# Fitting an antibody to a DUF6881 domain-containing protein

A methionine sits on a surface loop of the target, a DUF6881 domain-containing protein from Micrococcales, with acidic residues and a hydrophobic patch nearby. The binder facing it is an antibody Fv. All structures and binding outcomes here are predictions from modeled complexes, not measurements.

Target sequence: MISYLKVVWHHEFDDEPVFLFSEIEDGWEIRKVEKFRDGRSQYAGPEGSTGDTMLSETPMPSPAEIAEDPQFTLETIDTEDFDLEWRGAGGG

Starting Fv: VH: EVQLVESGGGLVQPGGSLRLSCAASGFTISHFRIHWVRQAPGKGLEWVAYIRPNRGSPYYADSVKGRFTISADTSKNTAYLQMNSLRAEDTAVYYCARAFRQGLIPLPVFHYWGQGTLVTVSS VL: DIQMTQSPSSLSASVGDRVTITCRASQSINNRLAWYQQKPGKAPKLLIYSADTLLSGVPSRFSGSRSGTDFTLTISSLQPEDFATYYCQQHYNRRSLTFGQGTKVEIK

Co-folded model of the target and the binder:
Amino acid sequence: MISYLKVVWHHEFDDEPVFLFSEIEDGWEIRKVEKFRDGRSQYAGPEGSTGDTMLSETPMPSPAEIAEDPQFTLETIDTEDFDLEWRGAGGG
Amino acid sequence: EVQLVESGGGLVQPGGSLRLSCAASGFTISHFRIHWVRQAPGKGLEWVAYIRPNRGSPYYADSVKGRFTISADTSKNTAYLQMNSLRAEDTAVYYCARAFRQGLIPLPVFHYWGQGTLVTVSS
Amino acid sequence: DIQMTQSPSSLSASVGDRVTITCRASQSINNRLAWYQQKPGKAPKLLIYSADTLLSGVPSRFSGSRSGTDFTLTISSLQPEDFATYYCQQHYNRRSLTFGQGTKVEIK
């Protein structure tokens, strides 16, 4: 089962991502895009990564767990939404 | 295998300086936050500083701000802690630690630690 | 700063005992709490993060729980290798991390 998440991370820091996009297979993150306040993006996936972006080293938290944290606002997105961000970050 | 090895500790007089090194192997430090955590003799753990090596964006505990500088050399896979204006209360074993990355965001939770290096600040 | 208050500061227990250690945050930290074990002369070892998530390879006798700002580490049946000092650490404020003062678990 593959699913896609977009998470808005609410904070005032310039050096942390403000949008996080995940492709999740059977609870594991298999691709990720981090987008920063200045609009630049970084990615991680099976063929490599940019910057300090890394795939999760543990199973992803559930949407319910994410939603309990007031730092985050989450959306379910589709494949096309994720692939747009993936290509924009330099993913192939 | 992931390893962190600290070096550079020793005896120094108050007001003196030391530079600690944290040499990493088994992973690329530019992908992780690198932290320093210290422990005074017979006391608990105290977080000191972290850096994101690929951005050079350091953060410090209030107790060391302005006196300590954390840096990294990604070509040597090594982080550094420059300690200036040392005080007796800086006496501690200094550990470097790798931040654990989990789920959506990096977690400042320390899965990998070095063995520590002792800094003694004494007249 | 987020203060983390551990209790007790020390306890004596026998092999097989159920041991509980508590940690209270001075403000809400959601589930962002980790537990570490430290033996003399060694670096701390991560046991639990996000209040109740057991790190792979940590024995199942260790468990964590949360009630509001109160967090508990439980060892269901104490083993000889569990005599150590335990620390909690909040990982909610990513720019100012704080640890509890520690709880020493001693053999009785």

Numbering runs sequentially along each chain. Binder residues are marked heavy-chain or light-chain, and unmarked residues are the target's. Each step is compared with the parent sequence, the best design so far.

## Step 1

Q: Heavy-chain G103, in CDR-H3, hydrogen-bonds through its backbone to K32 and S56, while light-chain Y92 grazes Q71. Would heavy-chain G103I with light-chain Y92W make a stronger or weaker predicted binder?

A: Weaker, by prediction. No reliable pose emerges. Isoleucine may crowd the loop, but neither change is isolated.

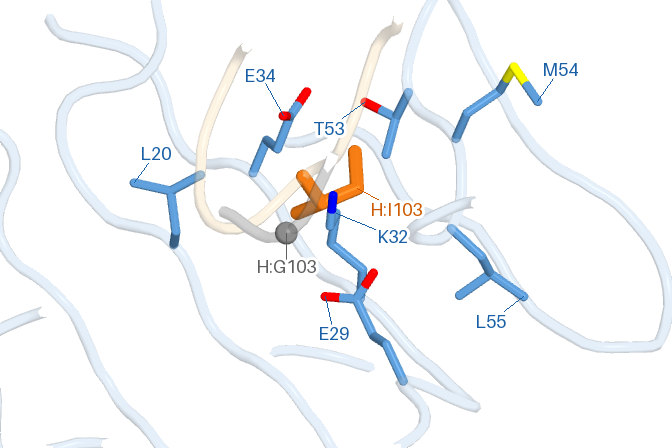
Heavy-chain G103I overlaid on the parent's pose, with the old residue gray, the new orange, and target residues including K32, E34 and M54 blue. The close-ups each come from a single predicted structure, whose polar contacts are dashed; some don't hold up in repeat predictions, and the text doesn't count them.

## Step 2

Q: Heavy-chain L104, in CDR-H3, nestles among V7, M60, I66 and F72. With heavy-chain L104F, would the modeled complex be more or less stable?

A: Less stable in the model, with an uncertain pose. The hydrophobic pocket probably accommodates leucine better than a rigid ring.

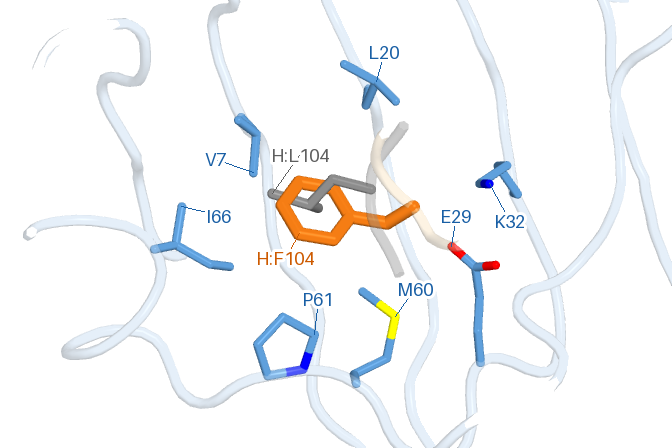
Heavy-chain L104F with target V7, M60 and I66.

## Step 3

Q: Heavy-chain R101, in CDR-H3, contacts M54 and salt-bridges E34 near positive K32. Heavy-chain N54 skims G51 and D52, and light-chain N30 skims E68 through P70. What would you expect from heavy-chain N54G and R101Y with light-chain N30D?

A: Expect roughly unchanged binding. Tyrosine meets M54 and E57, while aspartate approaches like-charged D69 and heavy-chain G103 loses its K32 bond. Gains and losses may cancel.

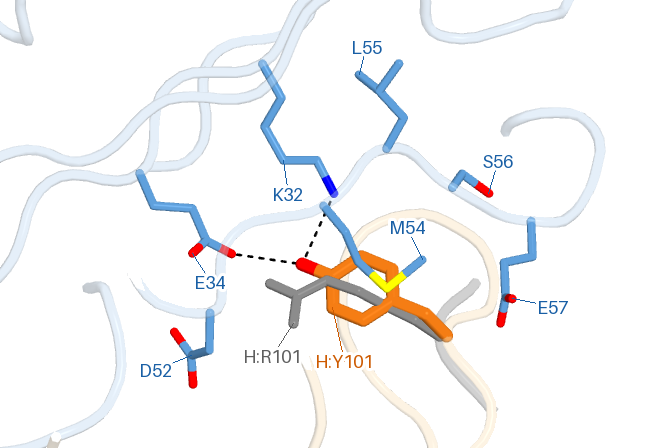
Heavy-chain R101Y with target K32, E34, M54 and E57.

## Step 4

Q: Heavy-chain G103 holds its backbone against K32 and S56. Evaluate heavy-chain G103L: is the predicted binder better, worse or equivalent?

A: A far worse predicted binder, with no dependable pose. This lone change suggests that the close backbone approach leaves no room for a bulky side chain.

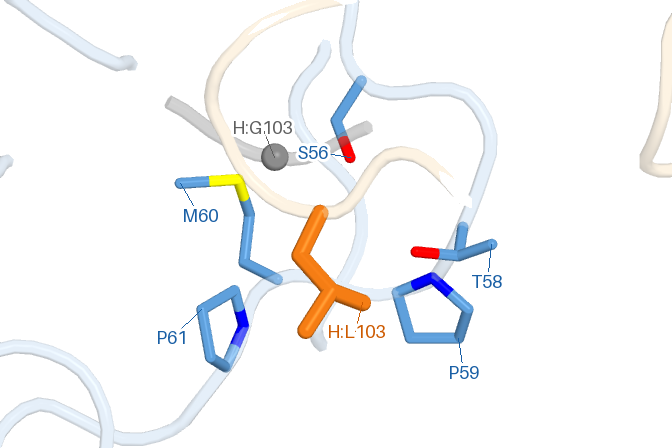
Heavy-chain G103L with target S56, T58 and M60.

## Step 5

Q: Heavy-chain S30 brushes G51 and D52. Light-chain R94, in CDR-L3, touches W9 and salt-bridges E16. Where does heavy-chain S30G with light-chain R94K belong: stronger, weaker or unchanged predicted binding?

A: Little change is predicted. Lysine keeps W9 but loses E16, and heavy-chain H31 leaves M54. That salt bridge seems dispensable, perhaps because other arginines still engage E16.

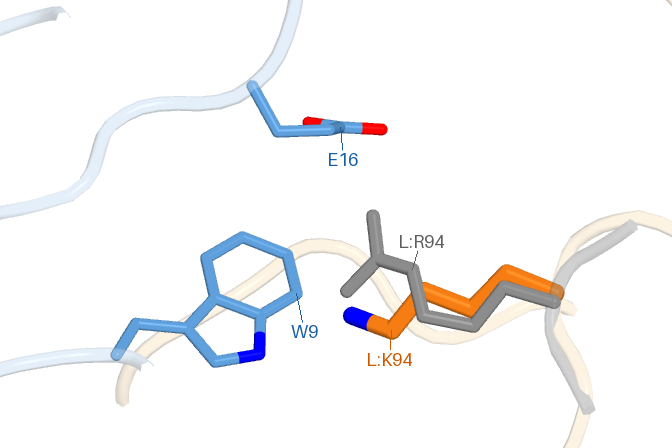
Light-chain R94K with target W9 and E16.

## Step 6

Q: Heavy-chain Q102 touches T58, heavy-chain I105 touches W9 and F72, and light-chain R95 meets F13 and salt-bridges D15. Is heavy-chain Q102M and I105E with light-chain R95W predicted to bind more tightly?

A: No, predicted binding is essentially unchanged. Contacts with T58, W9 and F13 survive, which may explain why losing the others is tolerated.

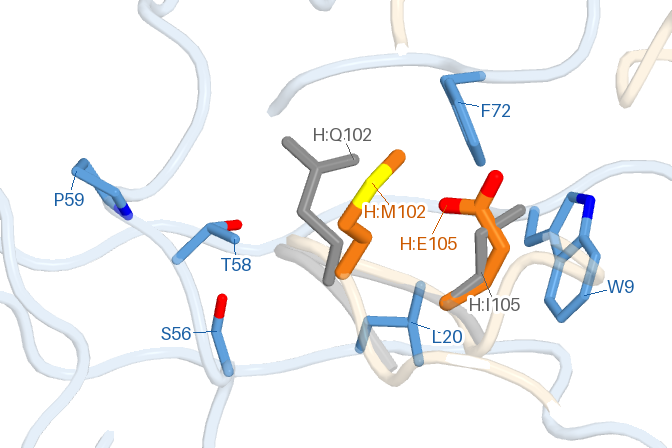
Heavy-chain I105E and Q102M with target W9, T58 and F72.

## Step 7

Q: Heavy-chain R101 engages E34 and M54, heavy-chain G103 bonds to K32 and S56, and light-chain R95 meets F13 and D15. Would heavy-chain R101Y and G103Y with light-chain R95F strengthen or weaken predicted binding?

A: Predicted binding weakens, and the pose is unresolved. Given step 4, replacing glycine is the likeliest cause.

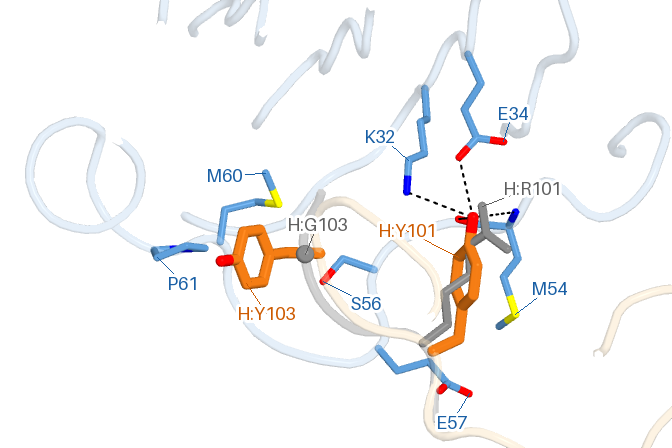
Heavy-chain R101Y and G103Y with target K32, M54 and S56.

## Step 8

Q: Heavy-chain Q102, in CDR-H3, rests against T58. Would heavy-chain Q102L make the modeled complex more or less stable?

A: About equally stable, as modeled. Leucine keeps the T58 contact, as methionine does, so glutamine's amide appears unnecessary.

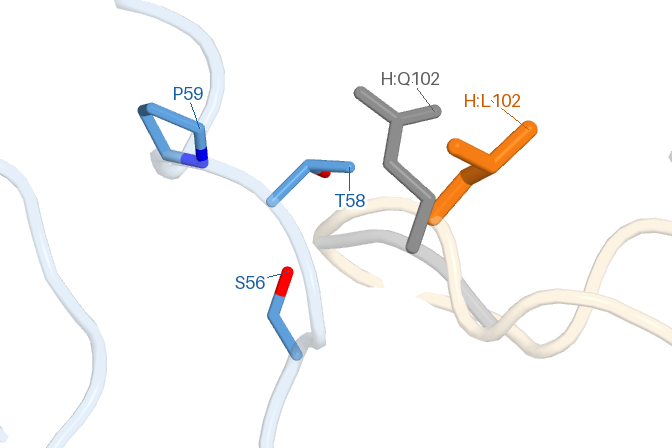
Heavy-chain Q102L with target S56, T58 and P59.

## Step 9

Q: Heavy-chain N54, in CDR-H2, grazes G51 and D52, while light-chain Y49, in the framework, grazes T58. What would you expect from heavy-chain N54G with light-chain Y49K?

A: Expect weaker binding, likely. No trustworthy pose shows why. Suspicion falls on the lysine, since the glycine also appears in the neutral step 3.

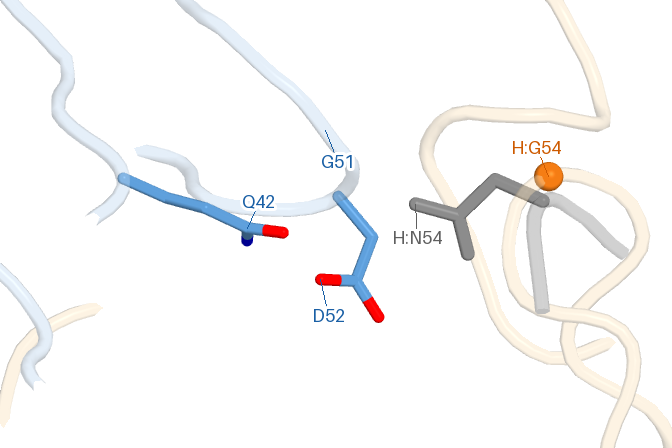
Heavy-chain N54G overlaid on the parent's pose, with target Q42, G51 and D52.

## Step 10

Q: Heavy-chain R52, in CDR-H2, salt-bridges E16 and D52 and hydrogen-bonds to the D15 backbone. Is heavy-chain R52F predicted to be a better, worse or equivalent binder?

A: The prediction is worse, without a settled pose. Phenylalanine offers neither the charge nor the hydrogen-bond donors that this acidic cluster probably needs.

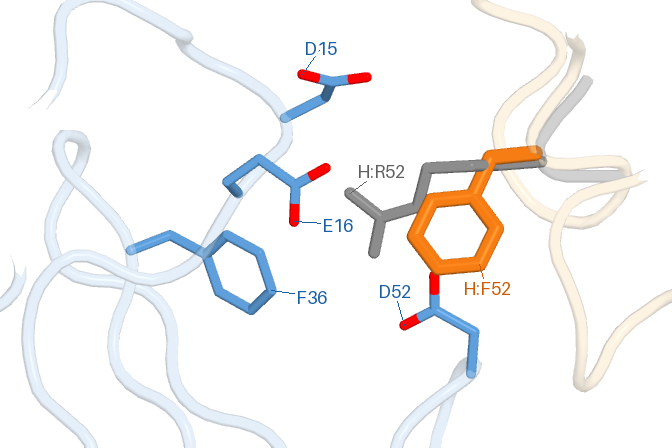
Heavy-chain R52F with target D15, E16 and D52.

## Step 11

Q: Light-chain N30, in CDR-L1, only skims E68, D69 and P70. Which bin fits light-chain N30F: stronger, weaker or unchanged predicted binding?

A: Stronger predicted binding, and this becomes the parent sequence. The ring lies against E68 and D69, plausibly covering their nonpolar portions. Elsewhere, salt bridges form from heavy-chain R52 to D15 and from light-chain R95 to E16.

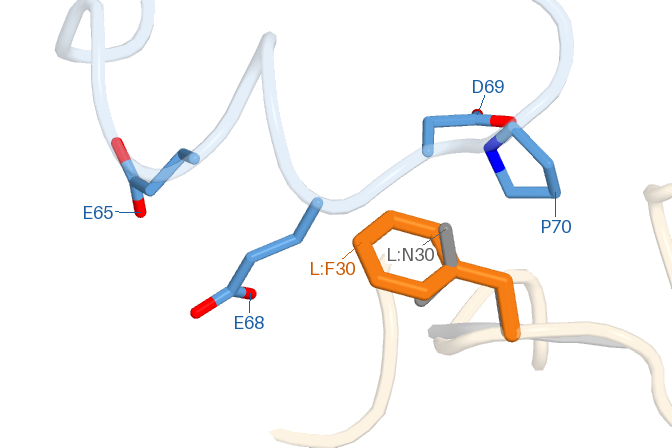
Light-chain N30F with target E68, D69 and P70.

## Step 12

Q: Heavy-chain N54 now rests on G51 and D52, and light-chain F30 on E68 and D69. Does heavy-chain N54Q with light-chain F30Y bind more tightly in the model?

A: No, modeled binding is comparable, so the parent sequence stays. Glutamine keeps the same partners, while tyrosine shifts to P70. Either ring seems acceptable.

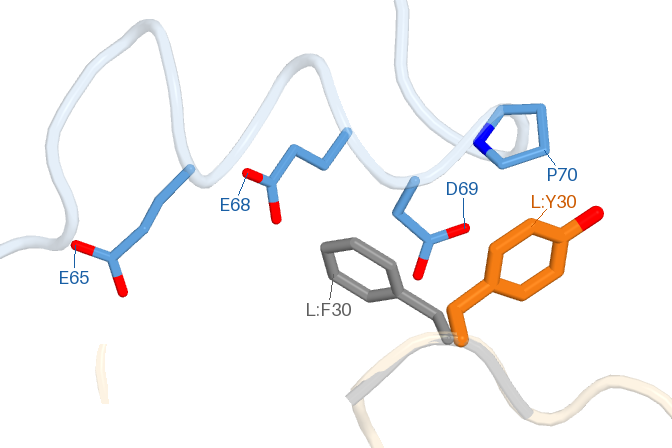
Light-chain F30Y with target E68, D69 and P70.

## Step 13

Q: Heavy-chain F32, in CDR-H1, leans on M54, and heavy-chain F100, in CDR-H3, on T58. Would heavy-chain F32W and F100T give a stronger or weaker predicted binder?

A: Neither; the prediction is similar. Tryptophan spans M54 and E57, possibly compensating for threonine, which leaves T58 and merely brushes E57.

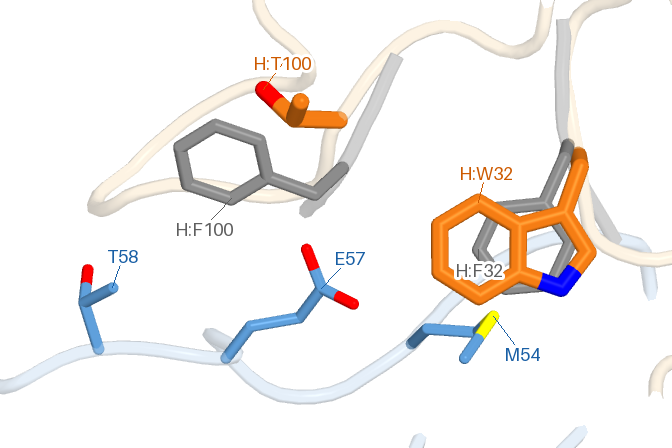
Heavy-chain F32W and F100T with target M54, E57 and T58.

## Step 14

Q: Heavy-chain R98 salt-bridges E57, heavy-chain R101 engages E34, M54 and E57, and heavy-chain I105 touches W9 and F72. With heavy-chain R98K, R101F and I105L, is the modeled complex more or less stable?

A: Less stable, as computed. Lysine and leucine keep their predecessors' partners, and light-chain F30 gains P70. However, the new phenylalanine loses the E34 bridge and M54 hydrogen bond, and heavy-chain L104 leaves F72. These losses may matter, but no change is isolated.

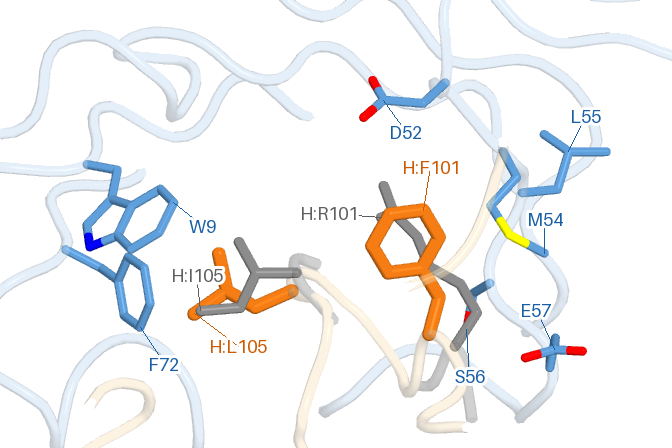
Heavy-chain R101F and I105L with target W9, M54, E57 and F72.

## Step 15

Q: Heavy-chain R101 still engages E34, M54 and E57 beside K32, and heavy-chain Q102 touches T58. What would you expect from heavy-chain R101Y and Q102I?

A: Expect stronger binding, probably; both changes carry forward. Tyrosine retains M54 and E57 and hydrogen-bonds to the D52 backbone, while isoleucine grazes S56 and T58. Heavy-chain F100 gains E57 and light-chain N31 gains E65, though heavy-chain I105 loses F72. The new bond and relief of repulsion from K32 may help, but the same tyrosine brings no net gain in steps 3 and 7, so accompanying changes appear to matter.

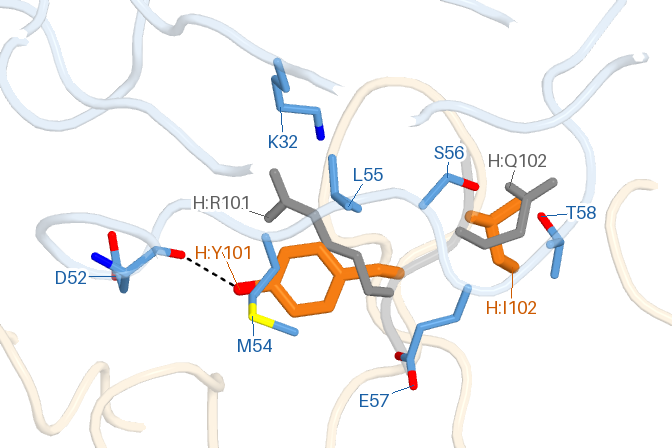
Heavy-chain R101Y and Q102I with target D52, M54, E57 and T58.

## Step 16

Q: Heavy-chain L107 and light-chain N93 lack persistent target contacts, while light-chain R95 touches F13 and salt-bridges D15 and E16. Is heavy-chain L107Y with light-chain N93I and R95P predicted to bind more tightly?

A: Yes, tighter binding is predicted, and all three are kept. Tyrosine skims D69, Q71 and F72, while isoleucine and proline make no lasting contact. Light-chain R94 trades W9 for F13 and a D15 salt bridge, and heavy-chain L104 loses M60. Proline may reshape CDR-L3, but the contacts do not clearly explain the gain.

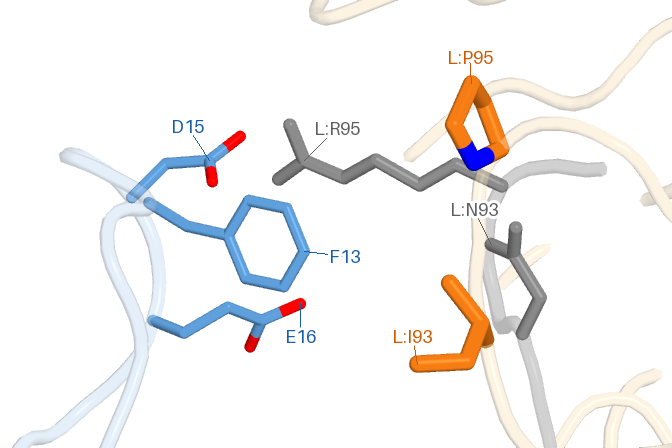
Light-chain R95P and N93I with target F13, D15 and E16.

## What the target wants

The best design combines heavy-chain R101Y, Q102I and L107Y with light-chain N30F, N93I and R95P. It is predicted to bind far better than the start, with a confidently modeled interface.

Final Fv: VH: EVQLVESGGGLVQPGGSLRLSCAASGFTISHFRIHWVRQAPGKGLEWVAYIRPNRGSPYYADSVKGRFTISADTSKNTAYLQMNSLRAEDTAVYYCARAFYIGLIPYPVFHYWGQGTLVTVSS VL: DIQMTQSPSSLSASVGDRVTITCRASQSIFNRLAWYQQKPGKAPKLLIYSADTLLSGVPSRFSGSRSGTDFTLTISSLQPEDFATYYCQQHYIRPSLTFGQGTKVEIK

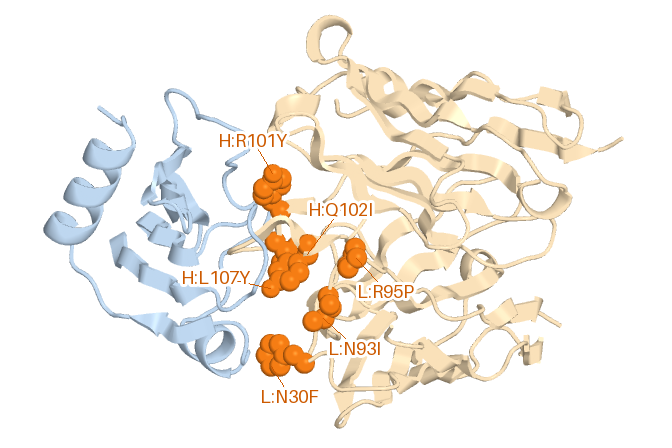
The final complex, with the target pale blue, the binder pale orange and changed side chains as orange spheres.

The predictions favor a CDR-H3 with glycine at heavy-chain 103, leucine at heavy-chain 104 against V7, I66 and F72, and tyrosine at heavy-chain 101 along M54 and E57, paired with isoleucine at the tolerant heavy-chain 102. They also favor an aromatic ring at light-chain 30, beside E68 through P70.

Positive charge appears to suit the acidic loops. Heavy-chain R52 engages D15, E16 and D52, supported by heavy-chain R33 and light-chain R94, while heavy-chain R98 pairs with E57.

The predictions argue against bulk at heavy-chain 103, phenylalanine at heavy-chain 52 or 104 and, less certainly, lysine at light-chain 49.